# Side-chain requirements for a minibinder against 3-dehydroquinate dehydratase

An exposed strand edge beside a helical surface poses a double chemical problem. The strand offers backbone groups that need precisely aligned hydrogen-bond partners, whereas the helices present a mixture of nonpolar and charged side chains. Bacterial 3-dehydroquinate dehydratase carries such a site, and a 79-residue minibinder was modelled against it.

Target sequence: MTTPFQPGPAGTPGPDRPEESPGGAADGPSPGGSPQPAPVPAVLVLHGPNLNLLGRREPEVYGHTSLAELDALLQRRAARYGVAVECFQSNHEGALIDRLHQAPGRYLGVIFNPGGYAHTSVALRDAVAAIAGLGVPVIEVHLSNVHAREPFRHRLLTAGASRGVISGLGVTGYLLALEGLLALAGLAPGPGAGTAEGP

Starting binder sequence: GIDINVIIFRPDDGDNRYFREFQEGAREAAERFFRRFRRRHGDDGNDPELQREFQRDLDEALDEFVEEFRRRFRRRRDQ

Predicted structure:
């Protein structure tokens, strides 16, 4: 492919990124009209770095379930109790912090696997502490038993701010975290949650 | 049994009895499962088939605990 150095008439700044018109200044809160502003209780499931590779990366350590399968499992389990689950994954520390900051007033709790940031990020620890002080507990989850692995994984900076830590139970650790948040909040299953019981 | 580092919940705020019972019960259920699984399979390392069996059996054991815990929670609310 040639790189045509065209002397375009003007070193016009290529607007390859002209400002984003943020959807026309999409201000503010996506007005999206409302996703249900829901009287339905909701939990945030927040996935830190590299979890987008779950199921492919080191499955003997992290298991074979993909992130999408984990999210769907949590959503189905919570729906049995009338609870919504929203999921978000990022490799970027600041994006995780921002998402935590959006939780007060919106989620009854957060299930957070901070990935490797658990061992290094004072900033995420502080974000977890901040939202806990605003009434949103965070239960931290690690798929493997971090204390049986390399010594640098034994120190969990975020754990000191987390309401609880579950490590080494694989995907089931997330299910326990969900049930723990429901118990911590004192929530009963919502209406209709019992109608489907077949058991 | 299960190392306490596997399931660590900070002590609750005293008045949340349901959460306290949940965390104690969950820890006990996981400890029982882990002891039984280890006794049955030993420490087989990184066998992928064993990993899938572990996860399936763990899900089943803890799902049974969760269902029993929720049944007791509903009964207490109704009293």
């Amino acid at each position: 492919m040639t790189t045509p150095f065209q002397p375009g008439p003007a070193g016009t700044p290529g607007p390859d990124r002209p400002e984003e018109s943020p959807g026309g200044a999409a201000d503010g809160p996506s007005p999206g009209g409302s996703p249900q502003p829901a009287p339905v209780p909701a939990v945030l499931v927040l996935h830190g770095p590299n979890l987008n590779l779950l199921g492919r990366r080191e499955p003997e350590v992290y298991g074979h379930t993909s992130l999408a399968e984990l999210d769907a499992l949590l959503q189905r389990r919570a729906a049995r109790y009338g609870v919504a689950v929203e999921c978000f994954q990022s490799n970027h520390e600041g994006a995780l912090i921002d998402r935590l900051h959006q939780a007060p007033g919106r989620y009854l709790g957060v299930i957070f696997n901070p990935g490797g940031y658990a061992h290094t990020s004072v900033a995420l620890r502080d974000a977890v502490a901040a939202i806990a002080g605003l009434g949103v507990p965070v239960i931290e989850v690690h798929l493997s038993n971090v204390h049986a692995r390399e010594p640098f994984r034994h120190r969990l900076l975020t754990a000191g701010a987390s309401r609880g830590v579950i490590s080494g139970l694989g995907v089931t650790g997330y299910l326990l975290a969900l049930e723990g948040l429901l118990a911590l909040a004192g929530l009963a299953p919502g209406p209709g949650a019992g109608t489907a019981e077949g058991p | 049994g299960i190392d306490i580092n596997v399931i660590i919940f900070r002590p609750d705020d005293g008045d949340n009895r349901y959460f306290r019972e949940f965390q104690e019960g969950a820890r006990e259920a996981a400890e029982r499962f882990f002891r039984r699984f280890r006794r049955r399979h030993g420490d087989d390392g990184n066998d992928p088939e064993l990993q899938r069996e572990f996860q399936r059996d763990l899900d089943e054991a803890l799902d049974e605990f969760v269902e029993e815990f929720r049944r007791r929670f509903r009964r207490r609310r109704d009293q």

All structures, and every gain, loss or lack of effect described here, were estimated by computation rather than measured.

In the starting model, the binder's V6, I8 and R10 paired through their backbones with target S167, V165 and R163. F19 and F22 of its first helix lay against the target helix spanning L176 to L184, while L58, L62 and V66 of its second helix covered target L169, T172, L176 and E179. A script chose the mutations, and each candidate was compared with the baseline, the best design at that point. Below, residues belong to the binder unless assigned to the target.

## F22N+V66R

The F22N+V66R candidate ranked worse than the starting design. F22 had rested on target L176, E179, G180 and A183, and V66 on target E179. The variant could not be placed reliably, so its contacts were unknown. Loss of the aromatic surface or crowding by the long arginine could each have been responsible.

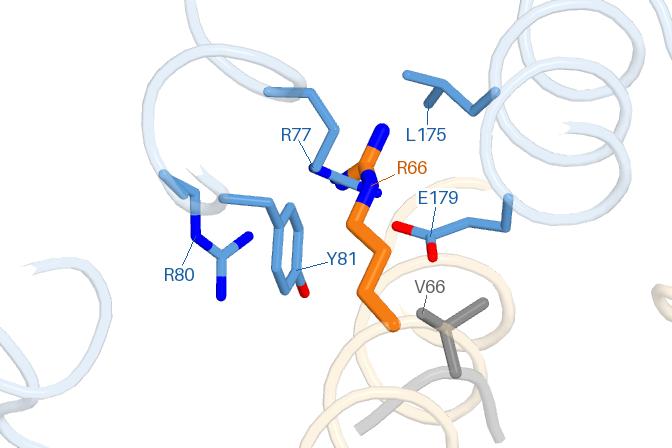
V66R laid onto the earlier design's pose near target R77, Y81 and E179, with the old side chain gray, the new one orange and target residues blue. These views use one predicted model apiece and draw its polar contacts as dashes; some don't hold up in repeat predictions, and the text doesn't count them.

## I7F+L58V

I7F+L58V was predicted to be deleterious. I7 on the strand and L58 on the second helix had both touched target L169, with L58 also reaching target T172. No dependable binding geometry emerged. Both replacements were hydrophobic, which suggested that shape mattered here as well as nonpolar character.

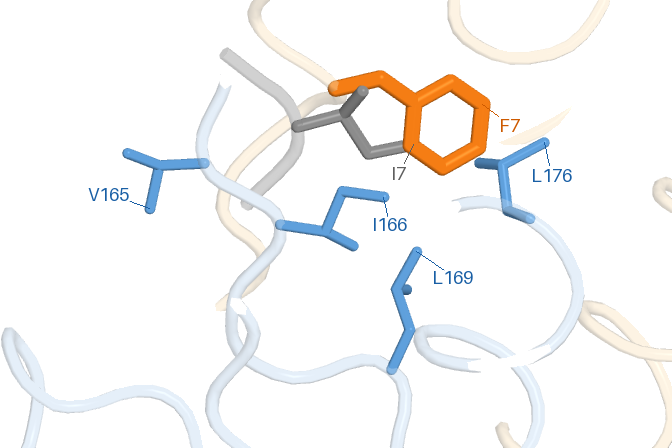
I7F with target V165, I166, L169 and L176.

## R10K+L58M+L62E+F69L

Together, R10K+L58M+L62E+F69L were predicted to be harmful. R10 had hydrogen-bonded to the target loop from G160 to R163, the leucines had covered target L169, T172 and L176, and F69 had only grazed target A183. The new complex was too uncertain to interpret. A carboxylate at position 62, costly to desolvate against nonpolar surface, was a plausible cause but was not tested alone.

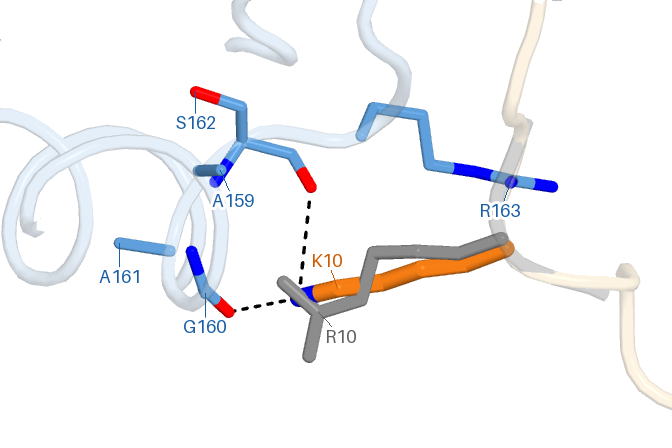
R10K beside the target loop from A159 to R163.

## P11E+D63E

The P11E+D63E pair was predicted to be neutral and was not retained. P11 had made marginal contact with target R163, and E11 found no consistent partner. D63 had formed salt bridges with target R77 and R80, whereas E63 kept only the former, implying that the bridge to target R80 was dispensable.

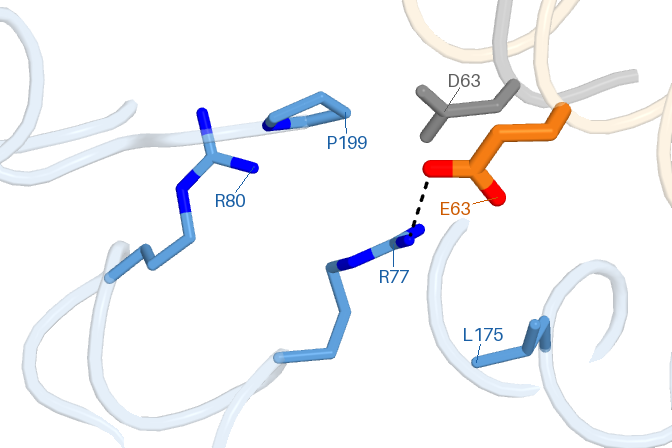
D63E with target R77, R80 and L175.

## R70W

R70W ranked far better and became the baseline. On the second helix, arginine had leaned against target Y81 and formed a salt bridge with target E179. Tryptophan hydrogen-bonded to both and spread across target Y81, L182, A183, L187, A188 and P189. Elsewhere, D15 gained a salt bridge with target R163.

An indole combines a broad, rigid nonpolar face with a hydrogen-bond donor. It probably suited this position because it could bury the hydrophobic end of the target helix and the following loop while retaining a polar interaction.

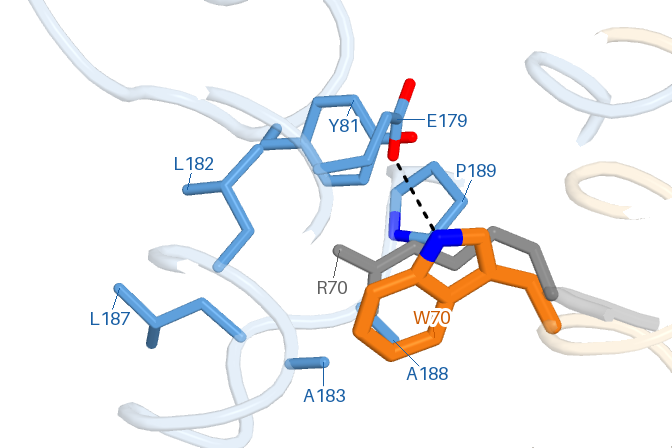
R70W among target Y81, E179, L182, A183, L187, A188 and P189.

## L62M

L62M was predicted to be harmless but offered no advantage, so leucine stayed. In this baseline L62 contacted target T172, and methionine extended to target L176 as well. The position evidently accepted another nonpolar chain of similar size, with the added reach perhaps offset by methionine's flexibility.

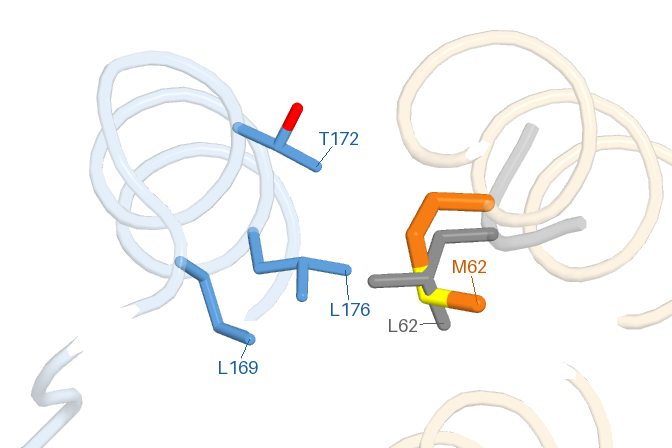
L62M with target L169, T172 and L176.

## F22Y+R77N

With F22Y+R77N, the design ranked far worse. Y22 remained against target E179, G180 and A183, but exchanged packing on target L176 for a hydrogen bond to that residue's backbone. The binder's R77 had merely brushed target A188, and N77 made no lasting contact.

Position 22 was therefore the likelier cause, although it was not isolated. Glycine and alanine let a ring lie very close to a helix, which may have left little room for a hydroxyl.

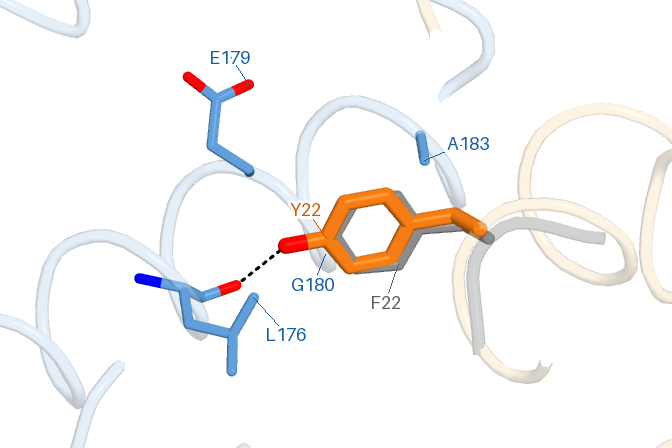
F22Y against target L176, E179, G180 and A183.

## I8Y+D59H

I8Y+D59H was predicted to be beneficial, and both mutations were carried forward. Y8 preserved the backbone pairing with target V165. H59 gave up the aspartate's hydrogen bond to target T172 and only skimmed target R77, T172 and L175.

Elsewhere, I7 gained packing against target L176 and F9 against target G164, while Q55 lost hydrogen bonds to target L169 and T172. The binder may have settled differently, but the contacts did not clearly explain the improvement.

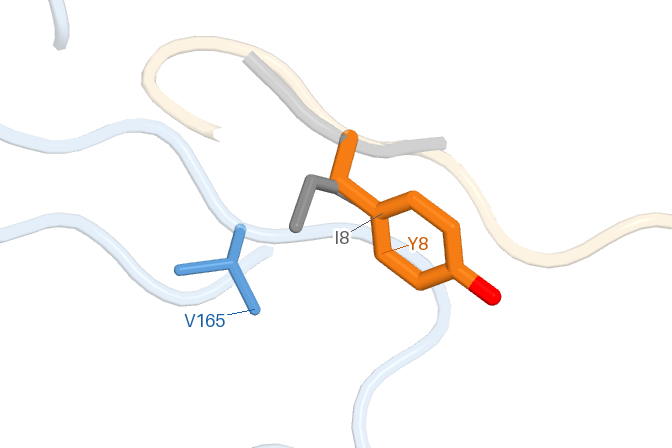
I8Y beside target V165.

## V6T+Y8E+D12R+A30F

The V6T+Y8E+D12R+A30F candidate ranked better and replaced the baseline. T6 and E8 maintained the backbone bonds to target S167 and V165, although T6 lost valine's contact with target L169. D12 had by then been only loosely associated with target R163, whereas R12 lay against it despite their like charges. On the first helix, F30 reached target L176, where alanine had made no stable contact.

F9 also gained packing against target I166 and L176. Fuller burial of this nonpolar patch was a reasonable explanation, though no single mutation could be credited.

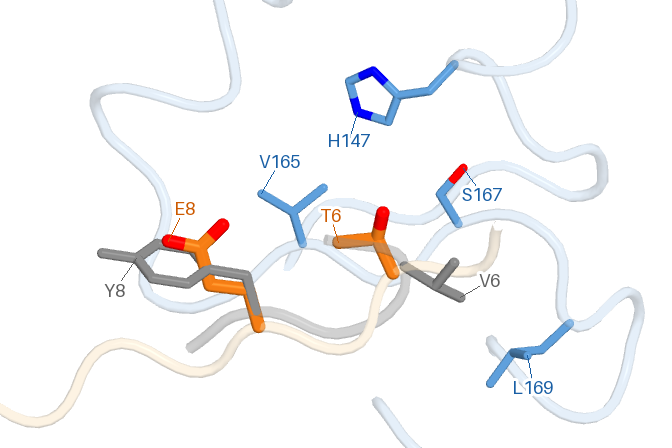
V6T and Y8E with target H147, V165, S167 and L169.

## F9M+R10N+L62V+R74N

A deleterious effect was predicted for F9M+R10N+L62V+R74N. M9 kept target I166 but lost target I139 and L176. N10 retained its backbone bonds to target R163 but not arginine's bonds to target A159 and S162. V62 touched target T172 without reaching target L175 or L176, and N74 added only a glancing contact with target A188. The smaller side chains at positions 9, 10 and 62 seemed to have thinned the interface.

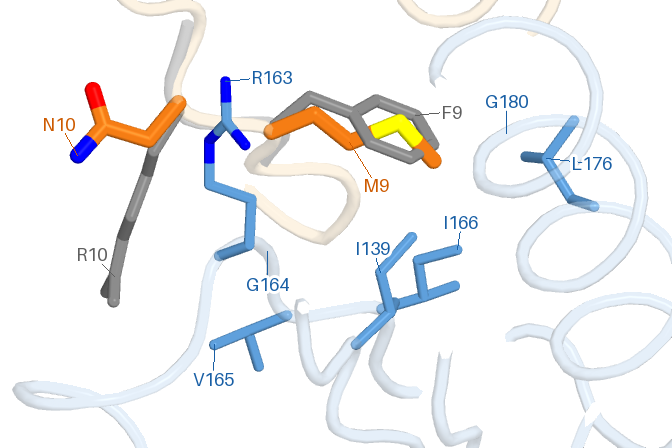
R10N and F9M with target I139, R163, I166 and L176.

## R12Y

On its own, R12Y ranked worse. Tyrosine still lay against target R163 and removed the close approach of positive charges, while R10 gained a hydrogen bond to the backbone of target G160. These contacts did not account for the result. Guanidinium groups can stack, so the arginine pair may have been less unfavorable than its charges suggested.

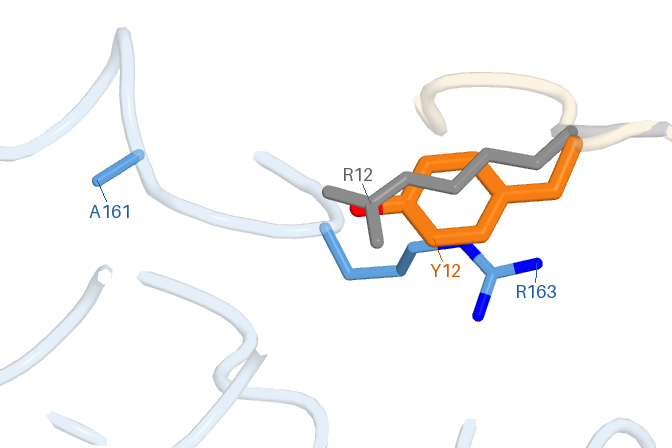
R12Y with target A161 and R163.

## R12Y+L58E+R74A+R77V

R12Y+L58E+R74A+R77V was predicted to be very harmful. Y12 again rested on target R163, and binder positions 74 and 77 had no persistent target contact before or after. E58 stayed against target T172 but lost target L169, and W70 lost its hydrogen bond to target Y81. The decline exceeded that of R12Y alone, most plausibly because a charge had replaced leucine beside a hydrophobic target residue.

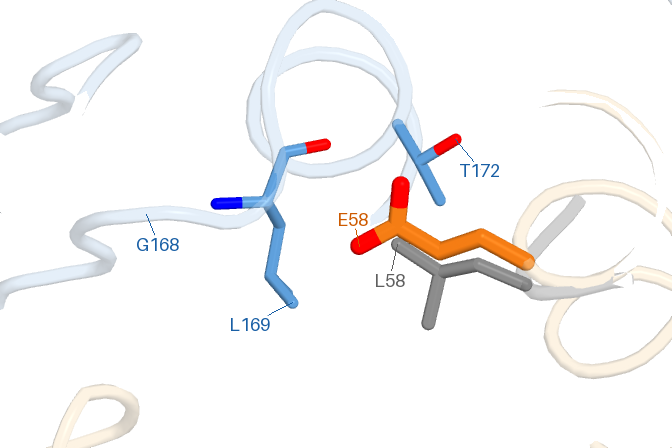
L58E with target G168, L169 and T172.

## I7V+R10K+F73T+R77H

The I7V+R10K+F73T+R77H candidate ranked about level with the baseline, which was kept. V7 preserved the contacts with target L169 and L176, and K10 reproduced arginine's hydrogen bonds to target A159, S162 and R163. T73 lost only a faint contact with target A188, and binder position 77 remained unengaged. Lysine's tolerance here suggested that R10K had not driven the earlier decline of the candidate containing L62E.

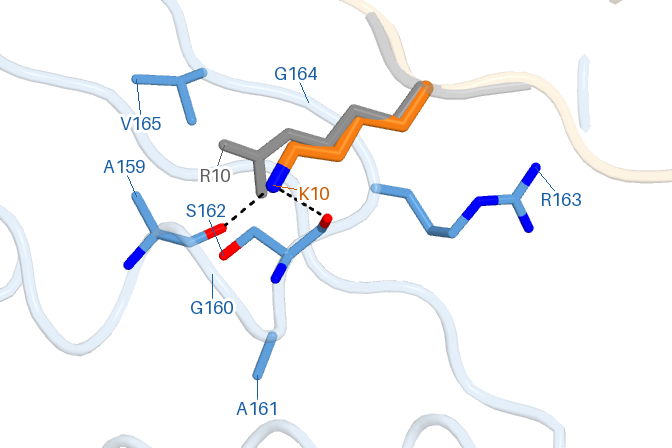
R10K with target A159, G160, S162 and R163.

## R12D+L58Y+V66R+R77W

R12D+L58Y+V66R+R77W was predicted to be strongly deleterious. In the baseline, R12 had contacted target R163, L58 target L169 and T172, and V66 target E179, while the binder's R77 had no regular partner. The variant yielded no trustworthy arrangement on the target. Both candidates containing V66R had met this fate, which cast suspicion on it, although the bulkier Y58 or the charge reversal at position 12 could also have contributed.

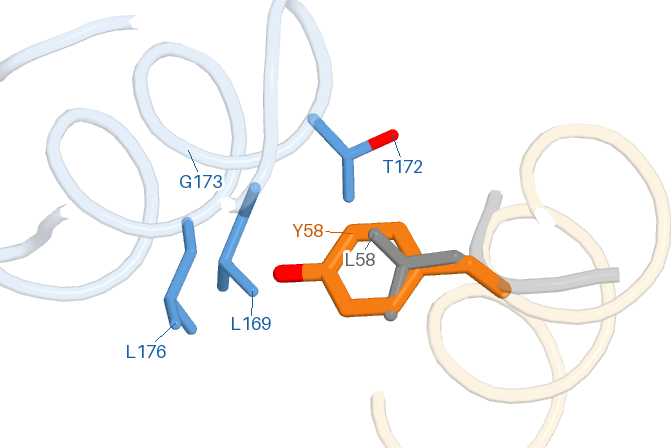
L58Y laid onto the earlier design's pose near target L169, T172, G173 and L176.

## I7R+L62Y

The combination I7R+L62Y ranked far worse. R7 abandoned isoleucine's packing against target L169 and L176 and scarcely reached target A159 and V165. Y62 kept leucine's partners, extended to target R77 and hydrogen-bonded to target E179. However, T6 and E8 lost their backbone bonds to target S167 and V165. Either a charge on the strand's nonpolar face or a wedging effect of the larger ring could have broken this pairing.

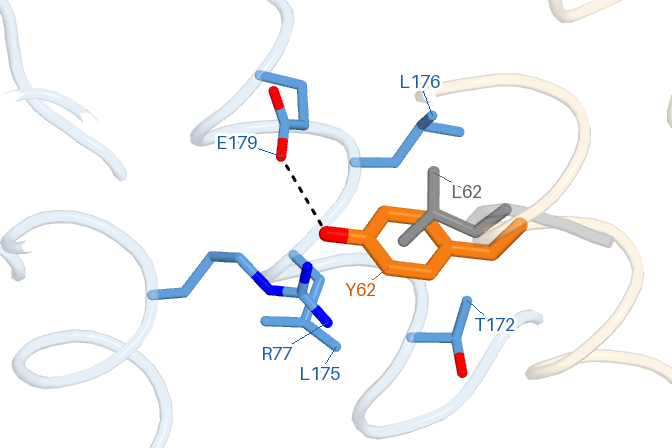
L62Y with target R77, T172, L175, L176 and E179.

## I4G+D63E

I4G+D63E was predicted to be neutral and was not adopted. G4 lost side-chain packing against target N145, but its backbone still bonded to that residue and also reached target S167. E63 preserved the salt bridge with target R77, consistent with the earlier tolerance of either acid.

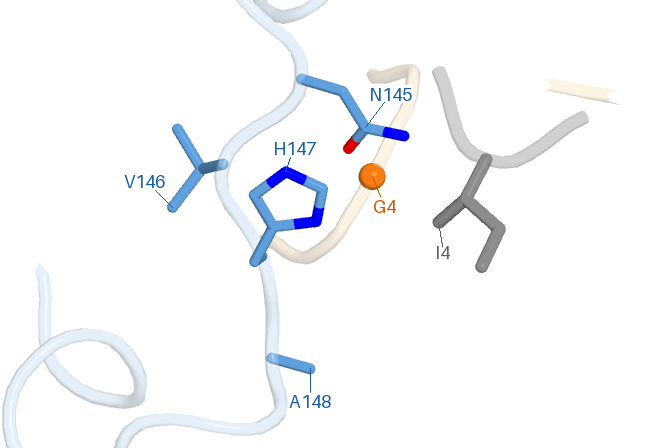
I4G with target N145, V146, H147 and A148.

## V6T+I8E+D12R+A30F+D59H+R70W

The best design overall carried V6T+I8E+D12R+A30F+D59H+R70W, with position 8 having passed through tyrosine. It ranked far better than the start, and its interface was predicted with confidence.

Final binder sequence: GIDINTIEFRPRDGDNRYFREFQEGAREAFERFFRRFRRRHGDDGNDPELQREFQRDLHEALDEFVEEFWRRFRRRRDQ

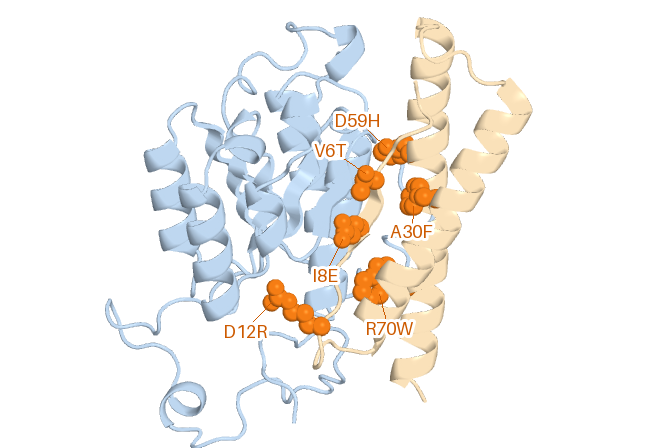
The whole final complex, with the target pale blue, the binder pale orange and side chains that differ from the start shown as orange spheres.

The predictions favored a binder strand paired with target S167 and V165 through the backbones of positions 6 and 8, whose side chains could vary. Alongside it, they favored isoleucine or valine at 7, phenylalanine at 9, and a long basic residue at 10 to reach the target loop's backbone.

On the helices, the clearest preference was for tryptophan at 70, against target Y81 and L187 to P189. The remaining preferences rested mostly on combined mutations: phenylalanine at 22 and 30 around target L176, leucine at 58, leucine or methionine at 62, valine at 66, and either acid at 63 facing target R77.

The predictions argued against charges at 7, 58, 62 or 66, polar groups at 22, tyrosine in place of R12, and shortening positions 9, 10 and 62 together. New hydrogen bonds did not rescue candidates that had lost nonpolar packing or strand pairing.